# Mutating a nanobody against lumazine-binding protein

Target, lumazine-binding protein from Pseudomonadota: MTSINEFELLYDIVQDYFDGLHYGDVEKLRSIFHADAFLKAPGSRRSLEQWLSAVASRPVPSQQGRSYDFKLLSIEVIKDQAMVKLECPLFEHRYIDFLGLLKEDGCWKIVTKMYTDLKAE

Starting nanobody, numbered sequentially along its chain: EVQLVESGGGVVQPGGSLRLSCAASGFTIDNYFMYWYRQAAGIERELIASIAVLDQAFYVDSVKGRFTISRDNSENTMYLQMNSLRAEDTGLYYCAARWILRPGAPRPIYWGQGTLVTVSS

In silico complex, binder last:
Amino acid sequence: MTSINEFELLYDIVQDYFDGLHYGDVEKLRSIFHADAFLKAPGSRRSLEQWLSAVASRPVPSQQGRSYDFKLLSIEVIKDQAMVKLECPLFEHRYIDFLGLLKEDGCWKIVTKMYTDLKAE
Amino acid sequence: EVQLVESGGGVVQPGGSLRLSCAASGFTIDNYFMYWYRQAAGIERELIASIAVLDQAFYVDSVKGRFTISRDNSENTMYLQMNSLRAEDTGLYYCAARWILRPGAPRPIYWGQGTLVTVSS
């Protein structure tokens, strides 16, 4: 049975994920991902550090006056597995992110991100 | 000013029902993780139920099947429907809220003052 503590931990990770994106906070993002995580979209495969470098080099949404409009669409937890689906508007993009998480040694980490941009042609 | 105000406590016979309310003011509950705790005399406050932003509910085993947590975002109020009450359910019932899915930290927990439930013949 999934305890409330697991939902609270996962919601905290989602909050840190949104804050990391909105404030361009690379260290916050690094802290919630497994170091071996990969970010994937059709035709694109990036390691965590490749993605974090992109985050560090792009404009910061909060500094550009962008709204904090991220949404949790769904969350599923079974034992040590979790999957969350998020809507992440970033600049002219509207991403849907699928985050896969594992609990290992008492700690939830994102091990995969699959994503698509609803506004891409 | 942030406030949580519980109501609906009272004296009830074993097997009876009560519905507790937790009215929030100073914030909207739609982005809060909301909780019910209870405290029996001489015992530490214990979590008994919670409800997440997408209305995922959690219950401790001692109340599961008897208590139902819910909320009404339009009334800015959380509820606890308590059925099949037992003497062991006697105690002071607190609501609490933790802001989630909001920009920035910290994410403090807000507490109500409690409403008393007494189950006795």

However plausible, all structures and binding effects described here were computed, not measured.

## 1. L101→Q/R102→V/G104→F

In the nanobody's CDR3 loop, L101 lay against target Y11, V14 and F18. The backbones of L101 and R102 hydrogen-bonded to target Q15, while G104 grazed target D19 and Y23.

This variant was expected to reduce affinity sharply, so the starting design remained the running best. No reliable binding mode emerged. Polar glutamine may have suited leucine's hydrophobic patch poorly, although the three effects could not be separated.

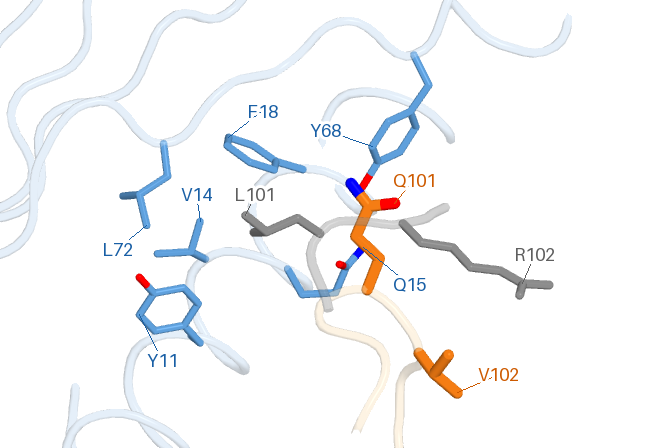
L101→Q/R102→V laid onto the earlier pose, with old side chains gray, new ones orange, and target residues, including Y11, Q15 and F18, blue. Only one of the repeated predictions is pictured each time, with dashes for its possible hydrogen bonds; only those that persist from model to model count as bonds in the text.

## 2. V53→Y/L54→Y/R102→H

In CDR2, V53 touched target Y11, and L54 rested on target strand residues L72 and S74. R102 bonded to target Q15 through its backbone.

The mutations were expected to reduce affinity and were dropped. The variant could not be placed with confidence, perhaps because two adjacent tyrosines crowded the site.

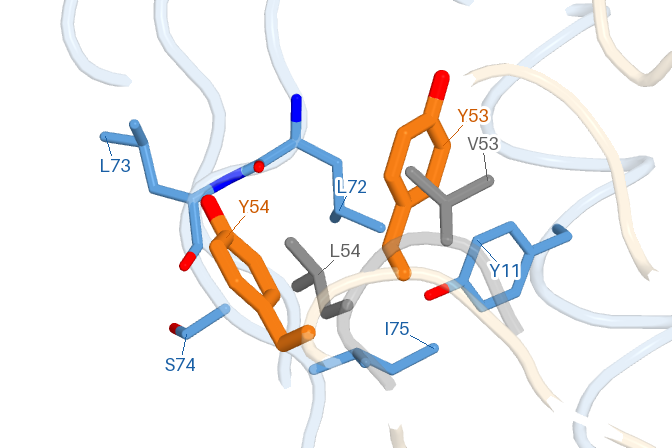
V53→Y/L54→Y laid onto the earlier pose, near target Y11, L72 and S74.

## 3. F58→Y

F58 in CDR2 only brushed target S3.

Adding a hydroxyl was expected to enhance affinity greatly, making this variant the running best. Y58 hydrogen-bonded to target S3 and lay against I4 and N5. Elsewhere, R98 gained a salt bridge to target E8, and I100 reached target Q15. The benefit may therefore have reflected better seating of the whole nanobody.

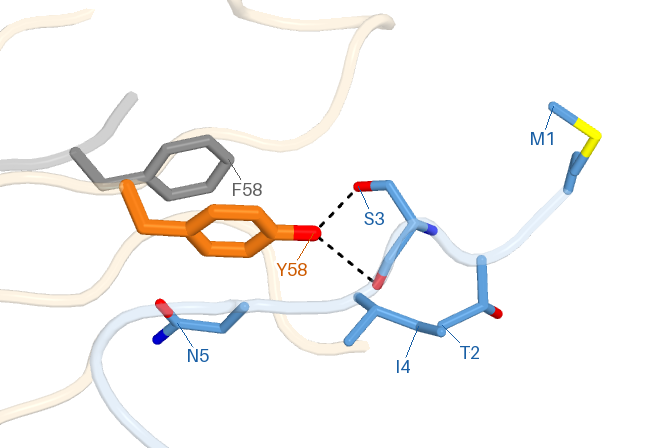
F58→Y beside target S3, I4 and N5.

## 4. Y58→V/I100→H/L101→Y

Y58 held the target's S3–N5 loop, I100 touched target Y11 and Q15, and L101 sat among target Y11, V14, F18 and L72.

A large reduction in affinity was expected, and the running best stood. The new contacts were uncertain. Valine may have been too short to reach the loop, or the two rings may have fitted poorly against the target helix.

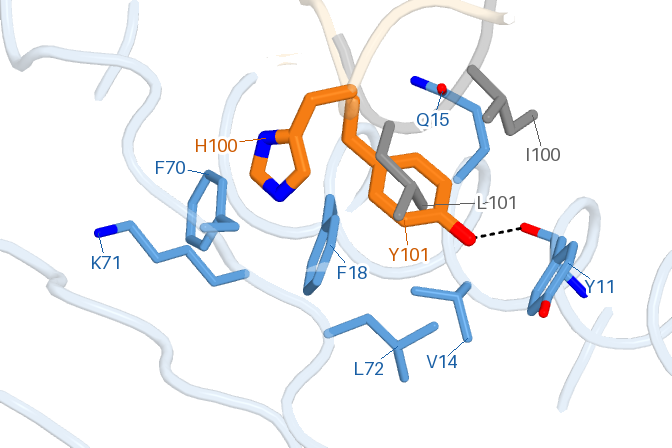
I100→H/L101→Y near target Y11, V14, Q15, F18 and L72.

## 5. Y58→F/I100→V/R107→N

Y58 hydrogen-bonded to target S3, and I100 contacted target Y11 and Q15. R107 in CDR3 touched target Q15 and formed a salt bridge with D19.

Together the mutations were expected to enhance affinity, and all were carried forward. F58 retained contact with target S3, I4 and N5, suggesting that the hydroxyl was dispensable here. V100 touched only target Y11, and N107 had no lasting partner. These diminished contacts did not explain the improvement.

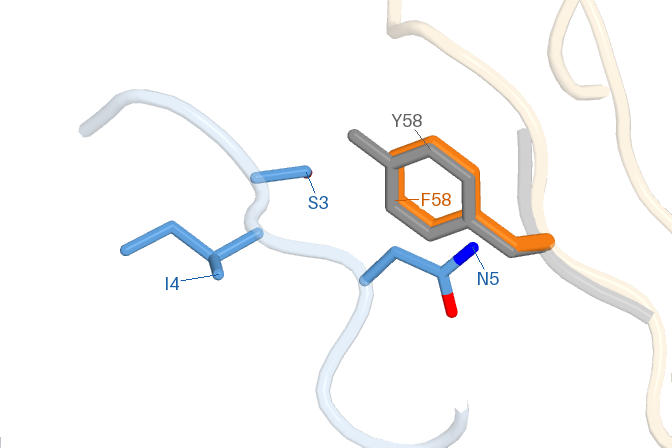
Y58→F beside target S3, I4 and N5.

## 6. F33→W

F33 in CDR1 lay against F7, E8 and Y11 of the target helix.

Tryptophan was expected to reduce affinity and was not kept. It preserved those contacts and added target I4, but S50 lost its hydrogen bond to target N5, Y35 its packing against target E8, and Q56 its contact with target I75. The larger ring probably displaced its neighbours.

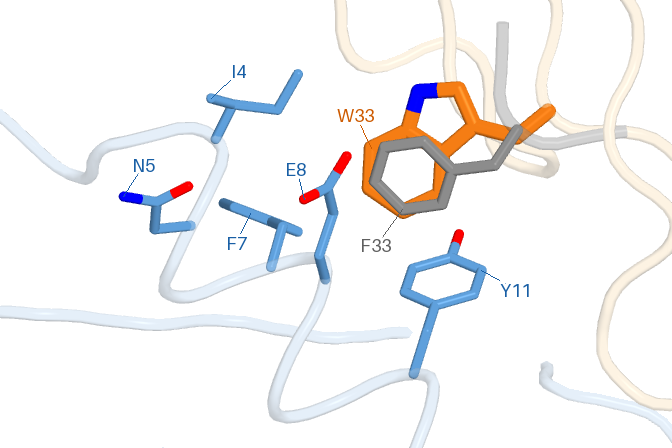
F33→W among target I4, F7, E8 and Y11.

## 7. F33→Y

This mutation added a hydroxyl to the same ring, which faced target F7, E8 and Y11.

It was expected to reduce affinity severely, so F33 stayed. No dependable pose was found. The site may have offered the hydroxyl neither room nor a hydrogen-bonding partner.

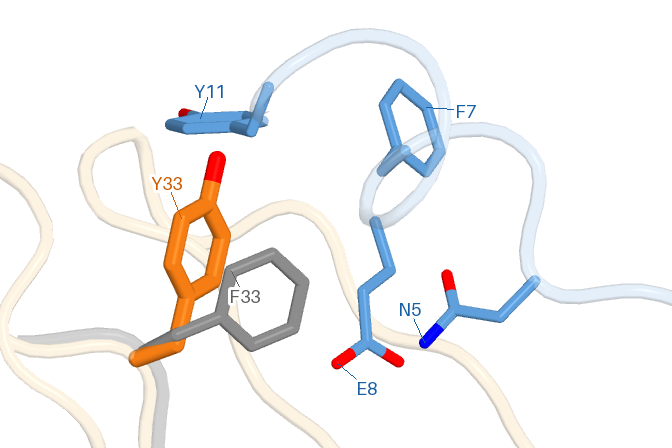
F33→Y laid onto the earlier pose, near target F7, E8 and Y11.

## 8. S50→A/V100→T/G104→Y

S50 in CDR2 hydrogen-bonded to target N5, V100 touched target Y11, and G104 skimmed target D19 and Y23.

Reduced affinity was expected, leaving the running best unchanged. A50 met target I4, T100 stayed on target Y11, and Y104 lay against target D19 and Y23, with a backbone hydrogen bond to D19. However, the bond to target N5 vanished, as did those from V53 and Q56 to target Y11. These losses plausibly outweighed the added packing.

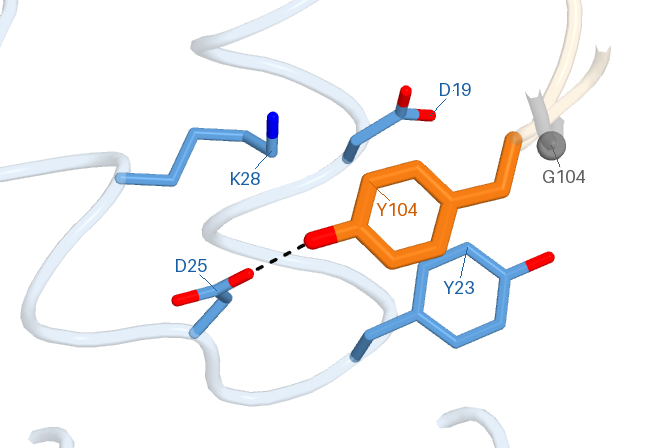
G104→Y near target D19 and Y23.

## 9. Y35→D/L101→I/P103→S

Y35 in CDR1 hydrogen-bonded to target E8, L101 occupied the hydrophobic patch around target V14, and P103 rested on target Y68.

The variant, expected to reduce affinity greatly, was discarded. Its placement was unreliable, but repulsion between D35 and target E8 was one possible cause.

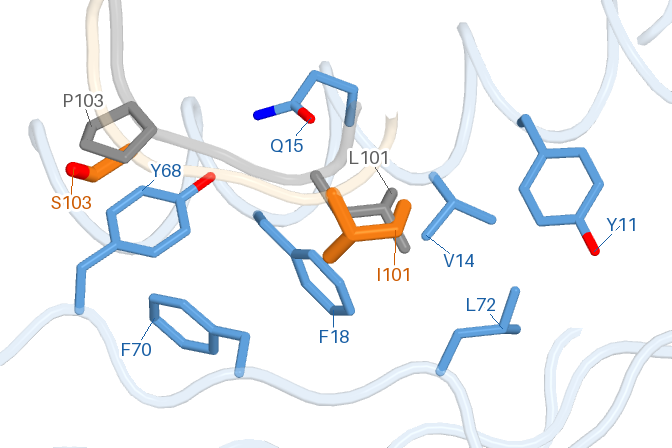
L101→I/P103→S near target Y11, V14, F18 and Y68.

## 10. Y35→L

Y35 both pressed against target E8 and hydrogen-bonded to it.

A steep reduction in affinity was expected from leucine, so tyrosine was retained. No convincing complex emerged. Like charged aspartate, leucine cannot donate a side-chain hydrogen bond, which suggested that tyrosine's reach and hydroxyl mattered.

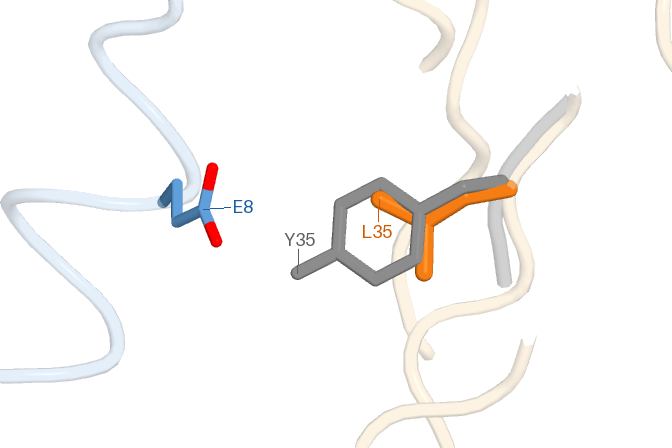
Y35→L laid onto the earlier pose, beside target E8.

## 11. V53→I/Q56→V/G104→R

The V53 backbone and Q56 both hydrogen-bonded to target Y11, and Q56 also touched target F7 and I75. G104 made only glancing contact with target D19 and Y23.

This combination was expected to reduce affinity strongly and was set aside. Its contacts could not be established, although losing the amide of Q56 may have contributed.

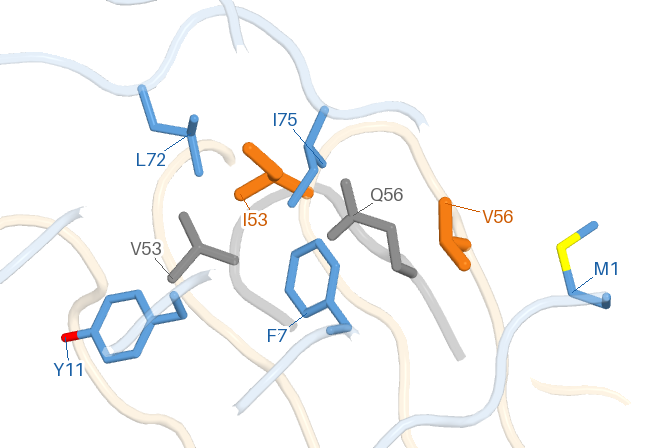
V53→I/Q56→V near target F7, Y11 and I75.

## 12. V53→P/R102→G/N107→R

V53 touched target Y11 and bonded to it through the backbone, R102 made a backbone bond to target Q15, and N107 lacked a steady partner.

Enhanced affinity was expected, and the variant became the running best. P53 still touched target Y11, without the hydrogen bond. G102 kept the backbone bond, which required no side chain. R107 hydrogen-bonded to target Q15 and restored the salt bridge to D19. That pairing may have helped, but variant 5 had improved while losing it.

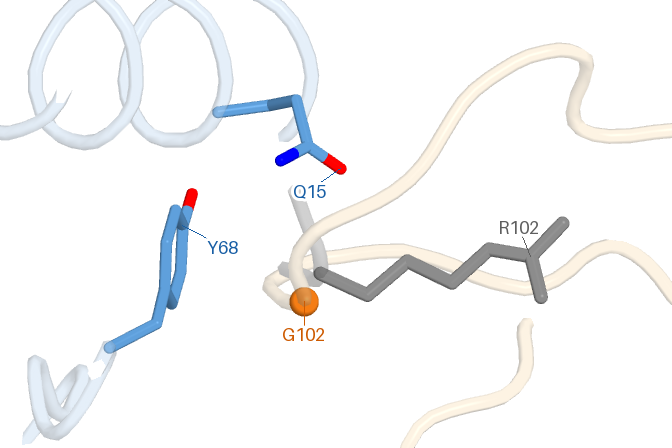
R102→G near target Q15 and Y68.

## 13. W99→N

W99 in CDR3 had no persistent contact with the target.

Asparagine was expected to enhance affinity and was carried forward. The backbones of N99 and V100 now hydrogen-bonded to target Q15 in place of those of L101 and G102, and L101 left target F18. Removing the bulky ring probably let the loop settle differently along the helix.

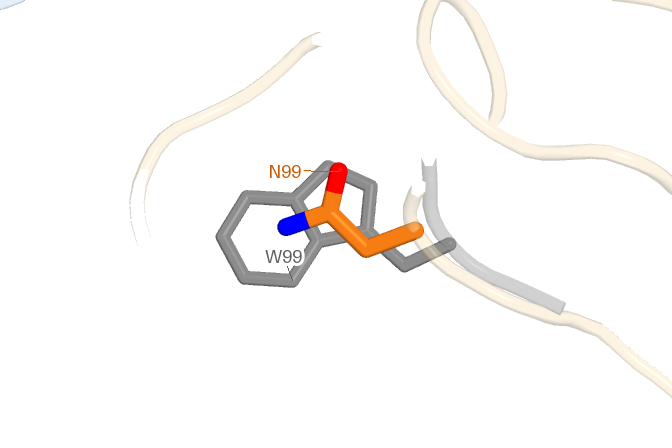
W99→N, with no target residue close enough to be drawn.

## 14. F33→A

F33 still spanned target F7, E8 and Y11.

Removing its ring was expected to reduce affinity sharply, and the running best held. A33 scarcely reached target E8, presumably leaving a gap. Alongside the tryptophan and tyrosine variants, this pointed to a site closely fitted to phenylalanine.

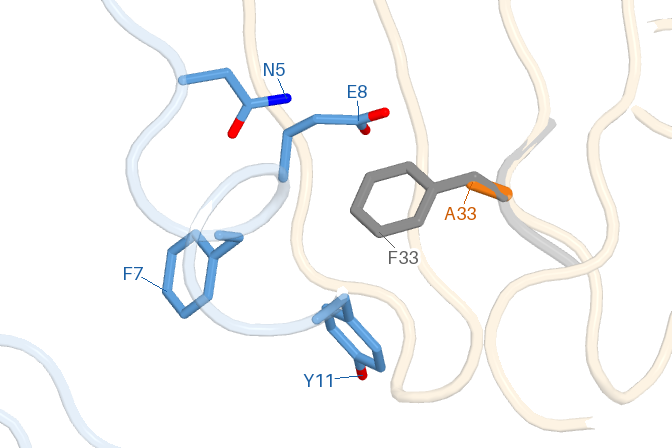
F33→A near target F7, E8 and Y11.

## 15. P53→M/L101→I/R107→S

P53 touched target Y11, L101 contacted target Y11 and L72, and R107 engaged target Q15 and D19.

The mutations were expected to reduce affinity greatly and were rejected. M53 stayed on target Y11, and I101 touched target Y11, V14, Q15 and F18, but S107 had no stable contact. R98 also lost its salt bridges to target E8 and D12, and N99 its bond to target Q15. Broader packing apparently could not replace the lost charge pairing.

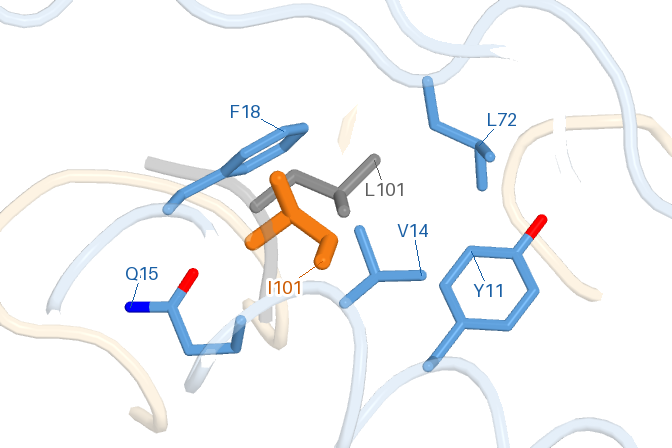
L101→I among target Y11, V14, Q15, F18 and L72.

## The final design and the target's preferences

Variant 13 was the best overall: EVQLVESGGGVVQPGGSLRLSCAASGFTIDNYFMYWYRQAAGIERELIASIAPLDQAFYVDSVKGRFTISRDNSENTMYLQMNSLRAEDTGLYYCAARNVLGPGAPRPIYWGQGTLVTVSS

It differed from the start by V53→P/W99→N/I100→V/R102→G, a combination expected to enhance affinity greatly, and its interface was modelled with confidence. Positions 58 and 107 had returned to their starting residues.

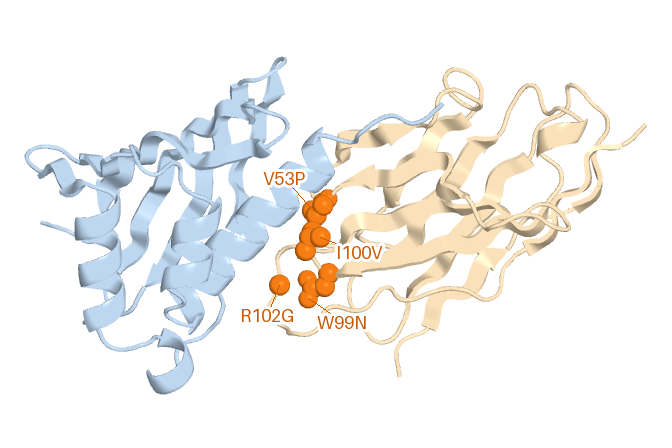
The final complex, with the target pale blue, the nanobody pale orange and side chains that differ from the start as orange spheres.

The predictions favored a binder that covered the target helix with closely fitting side chains. Single mutations gave the clearest evidence: phenylalanine at binder position 33 against target F7, E8 and Y11, tyrosine at 35 bonding to target E8, and asparagine over tryptophan at 99. Either phenylalanine or tyrosine at 58 could cover the target's S3–N5 loop.

Less directly, they favored compact nonpolar residues at 53, 54, 100 and 101 around target Y11 and L72, polar S50 and Q56 bonding to target N5 and Y11, and CDR3 backbone bonds to target Q15. Arginines at 98 and 107 complemented the target's acidic E8, D12 and D19.

They disfavored resizing F33, replacing Y35, and combinations that brought extra rings against target Y11 or traded hydrogen bonds and salt bridges for more packing.